The target is a YegP family protein from Planctomycetaceae, possibly a single domain of the full protein, and the binder is a 112-residue nanobody. Read every binding effect here as a prediction, since the structures and outcomes are all computed, not measured.

Target: MPAKFVLKKIKNGEVKFNLHAANGEIILSSESYKQKSSAKRGIASVQKNCENDSRYDRRENRSKKPYFVLRAANSKIIGQSEYYSTPAMMEKGIKAVMKAGSTTAVEDLT

Starting nanobody: EVQLVESGGGLVQAGGSLRLSCVASGITLDSYYLAWYRQPPGNERDWVATIYDGGTYYADSVKGRFTVSRDNAKNTLYLQMNSLEPEDTATYYCWDGSHRIWGQGTLVTVSS

Folding the sequences together gives this model.
């Protein structure tokens, strides 16, 4: 299966997207948006920024689990990873987003 | 003034070894999360090795050849690079995850 973005509606009526790797795993999730058009602009921003390592901000949550966020050139967060058990797994996640994030495939489930 | 300064890069023949150092000033490197990345010419920056929560982790391409370590008394992070190959040619950067700062980089060139 090719990598794809999936748009979906969440319980409060807002829209978010997930980026799925070719193996079907979710490798990046957006914030929620009030408008589907804003979510689509977020997807375009991932496509534009995903191949640039400097756009990946490596972080830890309160439980000391590594994760990353992807940022646009203006530092706005476009998406966030899951929490990983090790830095090695987080780095693999970053590489997966770099590889998949330029996909033009979008599945609209809203 | 807070900074990380890498050194130890240079020209080396394939099969050779180098040890890189990353010295911190203005902060203590006694942090939980330290790493090395490298940027090959014309390519994006790649992860190399990490010290995290007392463990060490390596990219598959360097496992068994590179060793990351630290000396807290010298406020220094090290990367021992053995069995170097031309594909290891890159600018190497250290990164402190606790303070979220990057070094300036040191160039390693491996000739065949």
């Amino acid at each position: 299966m090719p990598a794809k973005f999936v748009l979906k509606k969440i319980k409060n009526g807002e829209v978010k997207f997930n980026l799925h790797a070719a193996n079907g795993e979710i490798i990046l999730s957006s914030e929620s948006y009030k408008q589907k058009s804003s979510a689509k602009r977020g997807i375009a921003s991932v496509q534009k920024n995903c191949e640039n390592d400097s756009r990946y901000d490596r972080r830890e949550n309160r439980s000391k689990k590594p994760y990353f966020v992807l940022r646009a050139a203006n530092s706005k967060i476009i998406g966030q990873s899951e929490y990983y058990s090790t830095p090695a797994m987080m780095e693999k996640g970053i590489k997966a987003v770099m590889k998949a994030g330029s996909t033009t495939a979008v599945e609209d489930l809203t | 003034e807070v900074q990380l300064v890498e050194s130890g890069g240079g020209l080396v023949q394939a099969g050779g070894s180098l040890r890189l150092s990353c010295v911190a000033s203005g902060i203590t490197l006694d942090s939980y999360y330290l790493a090395w990345y490298r940027q090959p010419p014309g390519n994006e920056r790649d992860w190399v090795a990490t010290i995290y929560d007392g463990g060490t982790y390596y990219a598959d391409s360097v496992k068994g050849r590179f060793t990351v370590s630290r000396d807290n008394a010298k406020n220094t992070l090290y990367l021992q690079m053995n069995s170097l190959e031309p594909e290891d040619t890159a600018t190497y950067y250290c990164w402190d995850g606790s303070h979220r700062i990057w070094g300036q980089g040191t160039l390693v060139t491996v000739s065949s």

The site combines a charged strand surface (target D57, R58, R59, E60, K64 and P66) with a helix carrying P87, A88, M90, E91 and K95. Target D53 and the loop residues E51 and T86 also border the binder. Numbering is sequential along each chain and follows no antibody scheme. Each mutant is made from, and compared with, the incumbent, meaning the best design so far.

## Mutant 1: Y32F/Y57N

Binder Y32, in CDR1, rests against target K64, while Y57, in CDR2, covers target T86, P87 and A88. The mutant underperforms badly in silico and has no reliable bound model. Phenylalanine lacks the tyrosine hydroxyl, and asparagine offers little surface to proline and alanine, so either edit could be responsible.

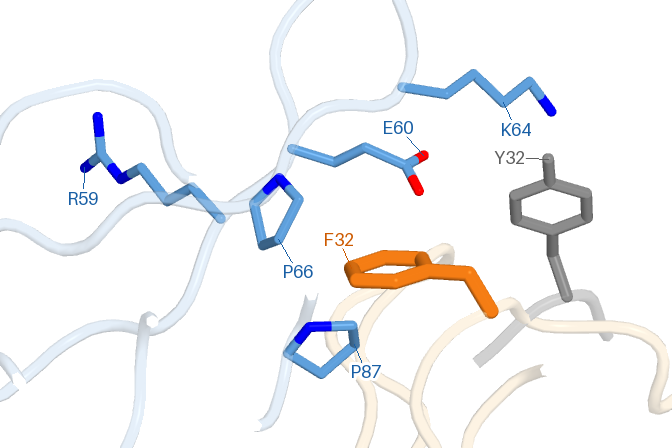
Y32F near target E60 and K64, with the old side chain gray, the new one orange and target residues blue. Each close-up shows one of several predicted models, with close polar atoms joined by dashes; a bond that most other predictions lack is treated as absent in the text.

## Mutant 2: Y32D/Y52V

Binder Y32 lies on K64. Y52, in CDR2, packs against target E60, P66 and P87 and hydrogen-bonds to E60 and the K64 backbone. In silico, this pair underperforms by a wide margin, and its placement is uncertain. Valine cannot make those hydrogen bonds, and the aspartate may be repelled by E60.

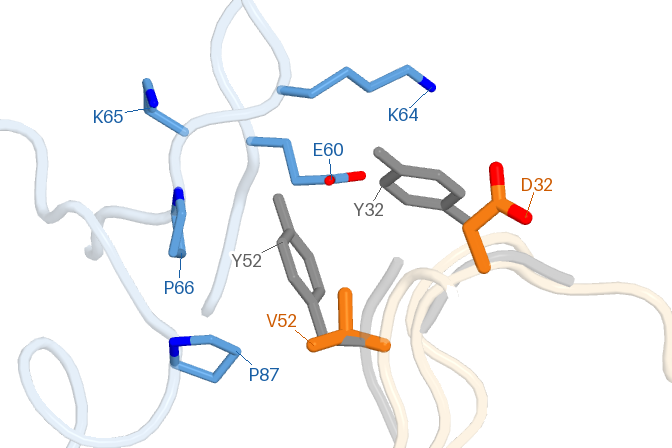
Y52V/Y32D overlaid on the incumbent's pose, with target E60, K64, P66 and P87.

## Mutant 3: Y32F/W95P

The edits replace binder Y32, beside K64, and CDR3's W95, which lies against target R58. The result underperforms heavily in silico, with no dependable pose. Proline removes a ring suited to arginine and may distort the backbone, though Y32F could also contribute.

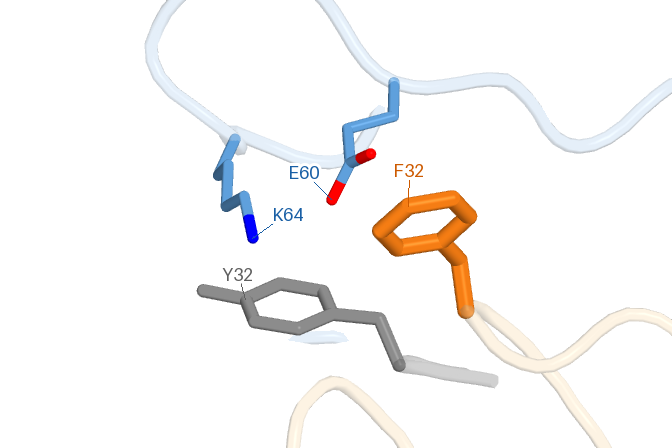
Y32F beside target E60 and K64.

## Mutant 4: Y32F/Y57M

Binder Y32 touches K64, and Y57 spans target T86 to A88. This combination strongly underperforms in silico and finds no convincing fit. Flexible methionine may be a poor substitute for a flat ring. However, every mutant carrying Y32F has fared badly, so the two edits cannot be separated.

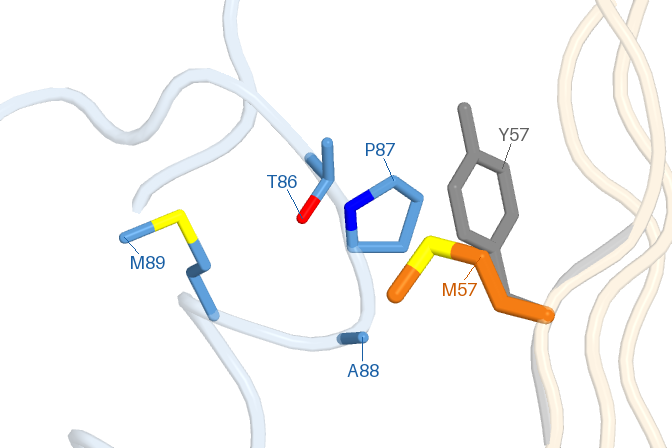
Y57M overlaid on the incumbent's pose, with target T86, P87 and A88.

## Mutant 5: Y52F/R100F

Binder Y52 hydrogen-bonds to E60 and the K64 backbone. R100, in CDR3, forms a salt bridge with target D57 and a hydrogen bond to the R58 backbone, close to the positive R59. The mutant underperforms severely in silico, leaving the binding mode unresolved. Neither phenylalanine can supply these polar interactions, which plausibly explains the loss.

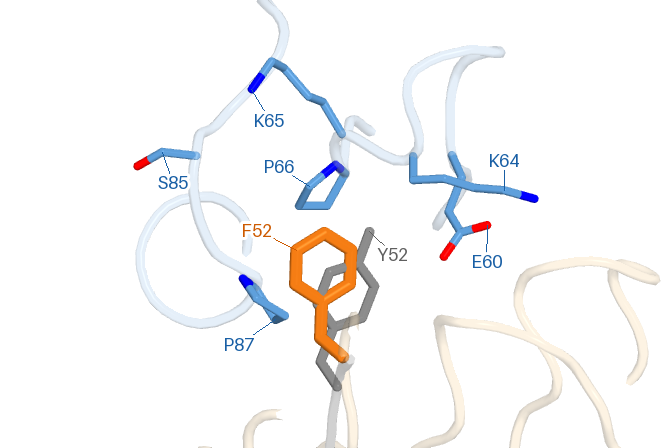
Y52F among target E60, K64, P66 and P87.

## Mutant 6: Y33H/Y52I

Both original tyrosines meet target E60: Y33 from CDR1, and Y52 from CDR2, which also reaches K64, P66 and P87. Replacing them gives a design that far underperforms the incumbent in silico, without a trustworthy pose. Histidine is smaller and isoleucine has no side-chain donor, so E60 may be left poorly accommodated.

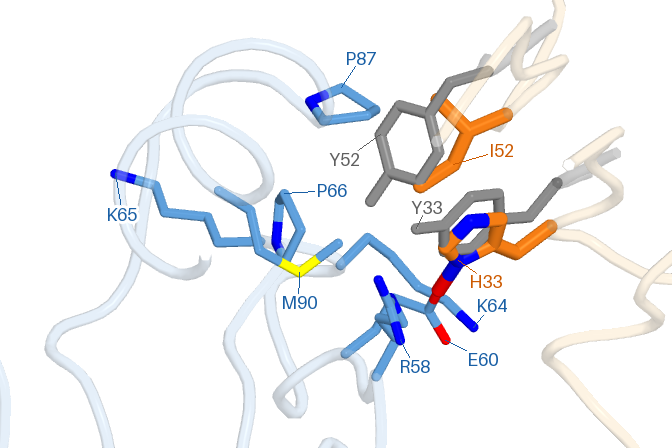
Y52I/Y33H with target E60, K64, P66 and P87.

## Mutant 7: Y33V/Y52F

Binder Y33 leans on E60, and Y52 hydrogen-bonds to it. In silico the mutant underperforms sharply, and no clear complex emerges. Keeping a ring at 52 is not enough in this pairing, perhaps because both new side chains are nonpolar next to a carboxylate.

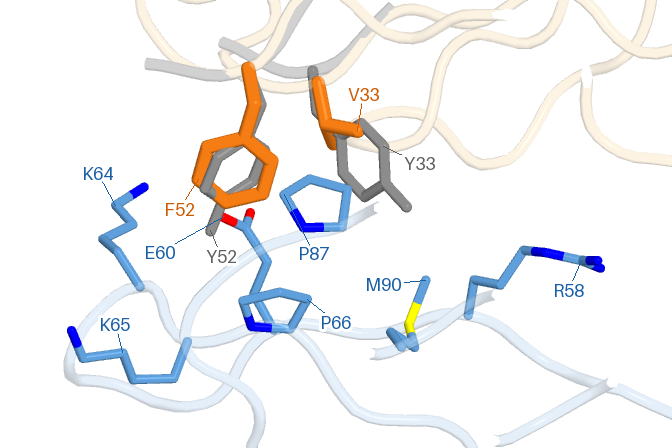
Y52F/Y33V overlaid on the incumbent's pose, with target E60, K64, P66 and P87.

## Mutant 8: Y32R

Binder Y32, whose contact is with target K64, changes alone. The mutant outperforms the start in silico and becomes the incumbent. R32 still packs against K64 and adds a salt bridge to E60. That pairing appears to outweigh both the nearby positive charge of K64 and the loss of binder R100's hydrogen bond to the R58 backbone.

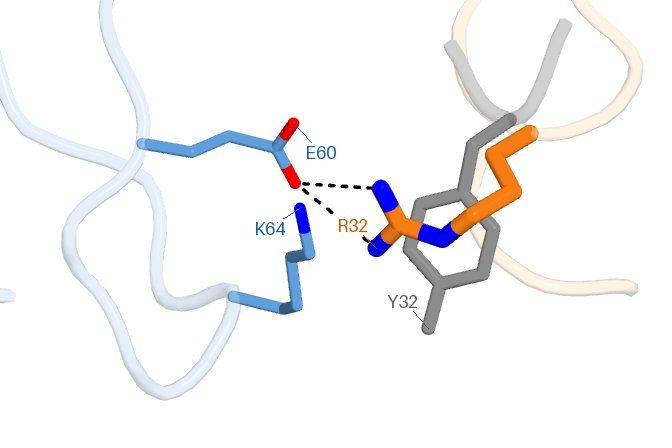
Y32R beside target E60 and K64.

## Mutant 9: R32K/W95D

Binder R32 pairs with E60 and lies along K64, while W95 covers R58. The double edit underperforms drastically in silico and cannot be placed with confidence. Lysine preserves the charge and aspartate could in principle pair with R58, so charge alone seems insufficient. The shape of the arginine, the tryptophan or both may matter.

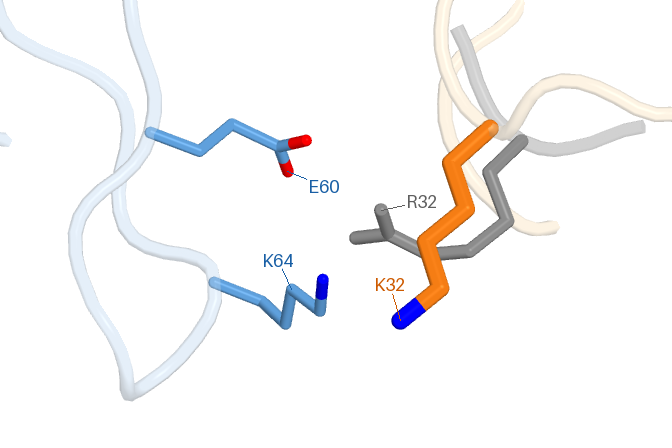
R32K overlaid on the incumbent's pose, with target E60 and K64.

## Mutant 10: Y33V/R100L

Binder Y33 contacts E60, and R100 bridges to D57 near target R59 and R71. This mutant greatly underperforms in silico, with no settled pose. Leucine would relieve repulsion from those arginines but forfeits the salt bridge, while valine shrinks the surface offered to E60. Either loss could account for the result.

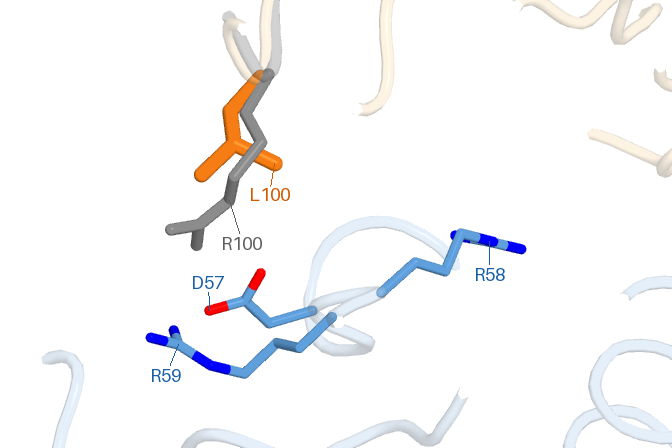
R100L overlaid on the incumbent's pose, with target D57, R58 and R59.

## Mutant 11: Y33D

The only residue changed is binder Y33, which sits against target E60. Aspartate underperforms by a large margin in silico and yields no credible complex. It probably costs the ring's packing while also putting a negative charge beside the glutamate.

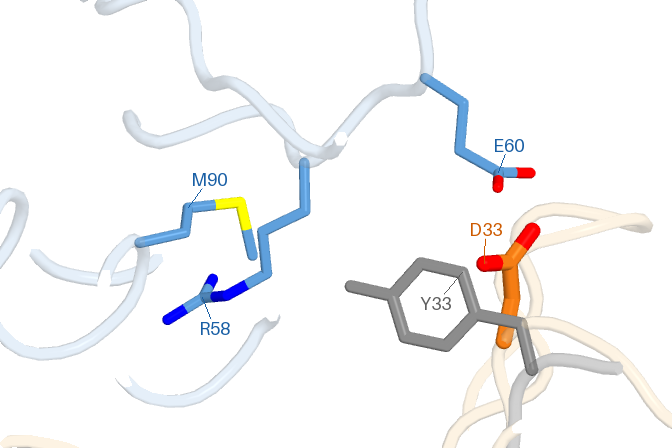
Y33D overlaid on the incumbent's pose, with target R58, E60 and M90.

## Mutant 12: Y52R

Binder Y52 lies against target P66 and P87 and hydrogen-bonds to E60 and the K64 backbone. In silico, arginine underperforms it badly, and the pose becomes unreliable. Although arginine could pair with E60, this position seems to need a ring against the prolines as well as a donor.

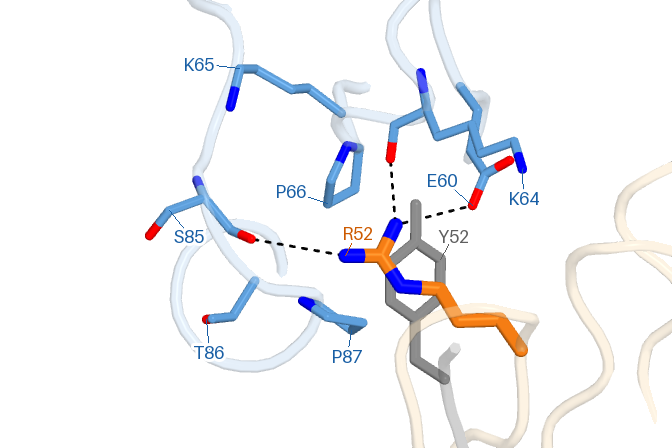
Y52R among target E60, K64, P66 and P87.

## Mutant 13: T50L/Y57L

In CDR2, binder T50 touches target P87, and Y57 covers T86 to A88. The two leucines underperform heavily in silico, with no well-defined docking. Both suit a nonpolar patch in principle, so the problem may be shape or the missing ring at 57.

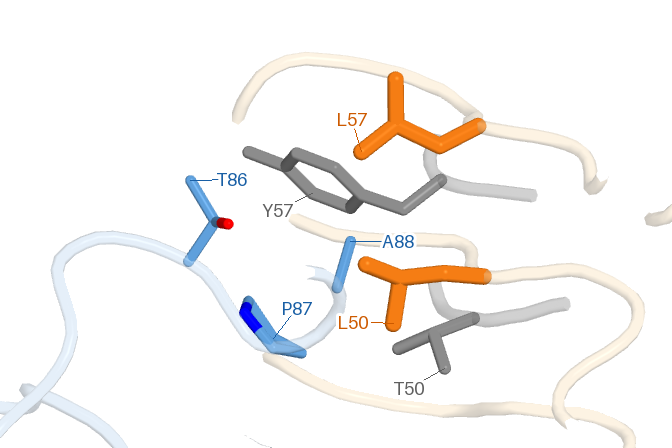
Y57L/T50L near target T86, P87 and A88.

## Mutant 14: R32H/Y57V

Binder R32 engages E60 and K64, and Y57 rests on T86, P87 and A88. The mutant underperforms in silico, though less steeply than the previous one. H32 only grazes K64 and has no salt bridge, while V57 keeps P87 and A88 but loses T86. Binder Y52 also loses its E60 contacts and its hydrogen bond to the K64 backbone, suggesting that the shorter side chains loosen neighboring interactions.

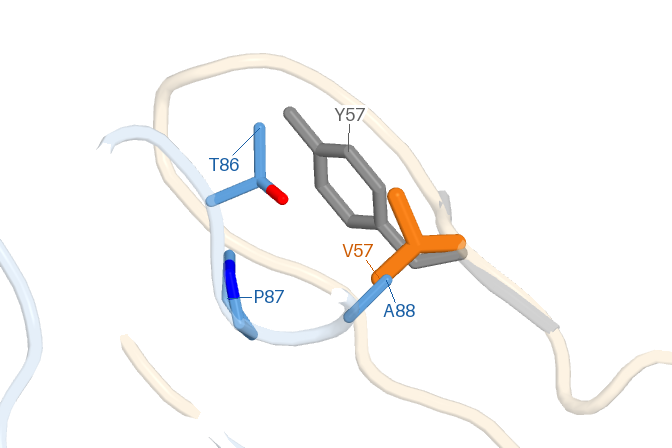
Y57V near target T86, P87 and A88.

## Mutant 15: T50I/Y52W

Binder T50 meets P87, and Y52 contacts E60, K64, P66 and P87. Together the edits outperform the incumbent in silico, and both are carried forward. I50 stays on P87. W52 retains a hydrogen bond to E60, packs against both prolines and reaches T86. It gives up the E60 packing and the K64 backbone bond, and binder Y57 leaves P87. More nonpolar surface around the prolines, with a donor preserved, is a likely explanation, but neither edit is tested alone.

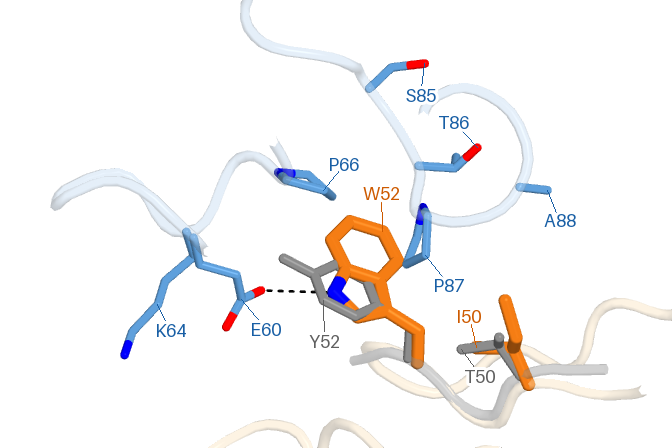
Y52W/T50I with target E60, P66, T86 and P87.

## Mutant 16: L34G/G55S

Neither binder L34, in CDR1, nor G55, in CDR2, makes lasting contact with the target. This mutant outperforms in silico and takes over as incumbent. The new residues make no lasting contact either, although binder R45 is no longer close to the positive target R58. The contacts do not clearly explain the gain, which may involve loop conformation.

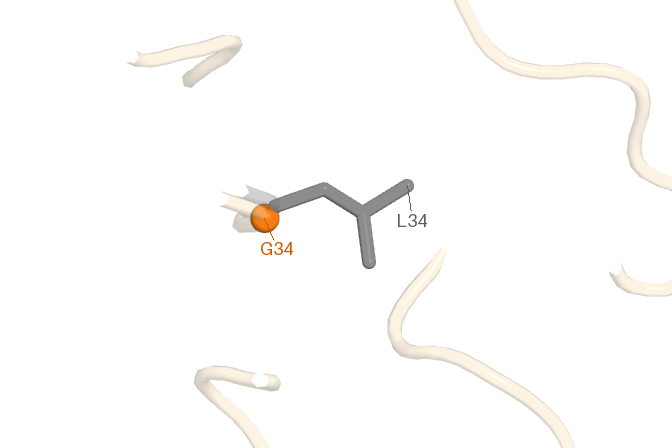
L34G, with no target residue close enough to be drawn.

## Mutant 17: Y33R

In the incumbent, binder Y33 packs against both E60 and P87. Arginine underperforms in silico, so the tyrosine stays. R33 forms a salt bridge with E60 but loses P87. Elsewhere in the binder, W52 trades T86 for M90, Y57 regains P87 and R100 adds packing against D57. With R32 already paired to E60, the ring may be worth more here than another positive charge.

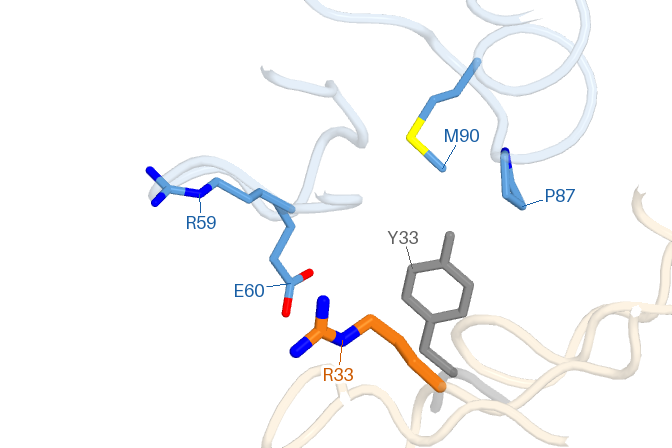
Y33R with target R59, E60, P87 and M90.

## What the target asks of a binder

The best design is mutant 16, carrying Y32R/L34G/T50I/Y52W/G55S. It far outperforms the start in silico, and its interface is predicted with confidence.

Final nanobody: EVQLVESGGGLVQAGGSLRLSCVASGITLDSRYGAWYRQPPGNERDWVAIIWDGSTYYADSVKGRFTVSRDNAKNTLYLQMNSLEPEDTATYYCWDGSHRIWGQGTLVTVSS

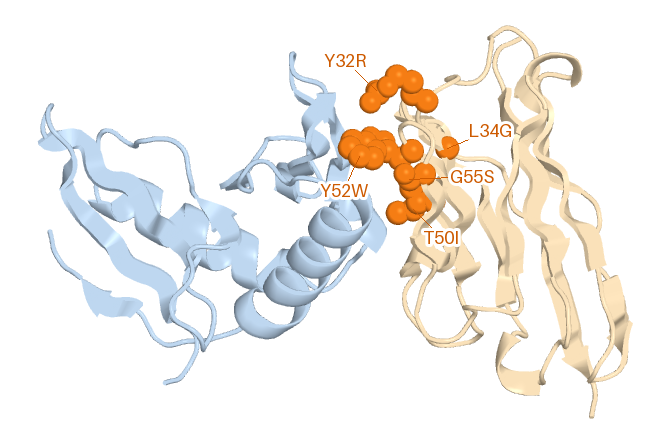
The final complex, with the target pale blue, the binder pale orange and side chains that differ from the start as orange spheres.

The predictions favor surrounding target E60 and the neighboring prolines with complementary side chains: arginine at binder 32 for the salt bridge, tyrosine at 33 for packing, and a ring that can donate a hydrogen bond at 52. Tryptophan there does well together with isoleucine at 50, against P87. G34 and S55 are favored as a pair, for unclear reasons.

Binder Y57 over T86 and A88, W95 against R58, and R100 paired with D57 appear worth keeping, although each is only replaced alongside another edit. The framework also carries much of the modeled interface and is never edited. Binder Y37 hydrogen-bonds to R58 and E91, W47 packs against A88 and E91, and E44 bonds to the D53 backbone. R45 and D46 form salt bridges with D53 and K95, respectively.

The predictions argue against placing acidic residues beside E60, shrinking the aromatic side chains, or removing polar partners from E60 and D57. They also discourage adding arginine wherever E60 is near: it helps at binder 32 but hurts at 33 and 52, where it replaces a ring that packs against proline.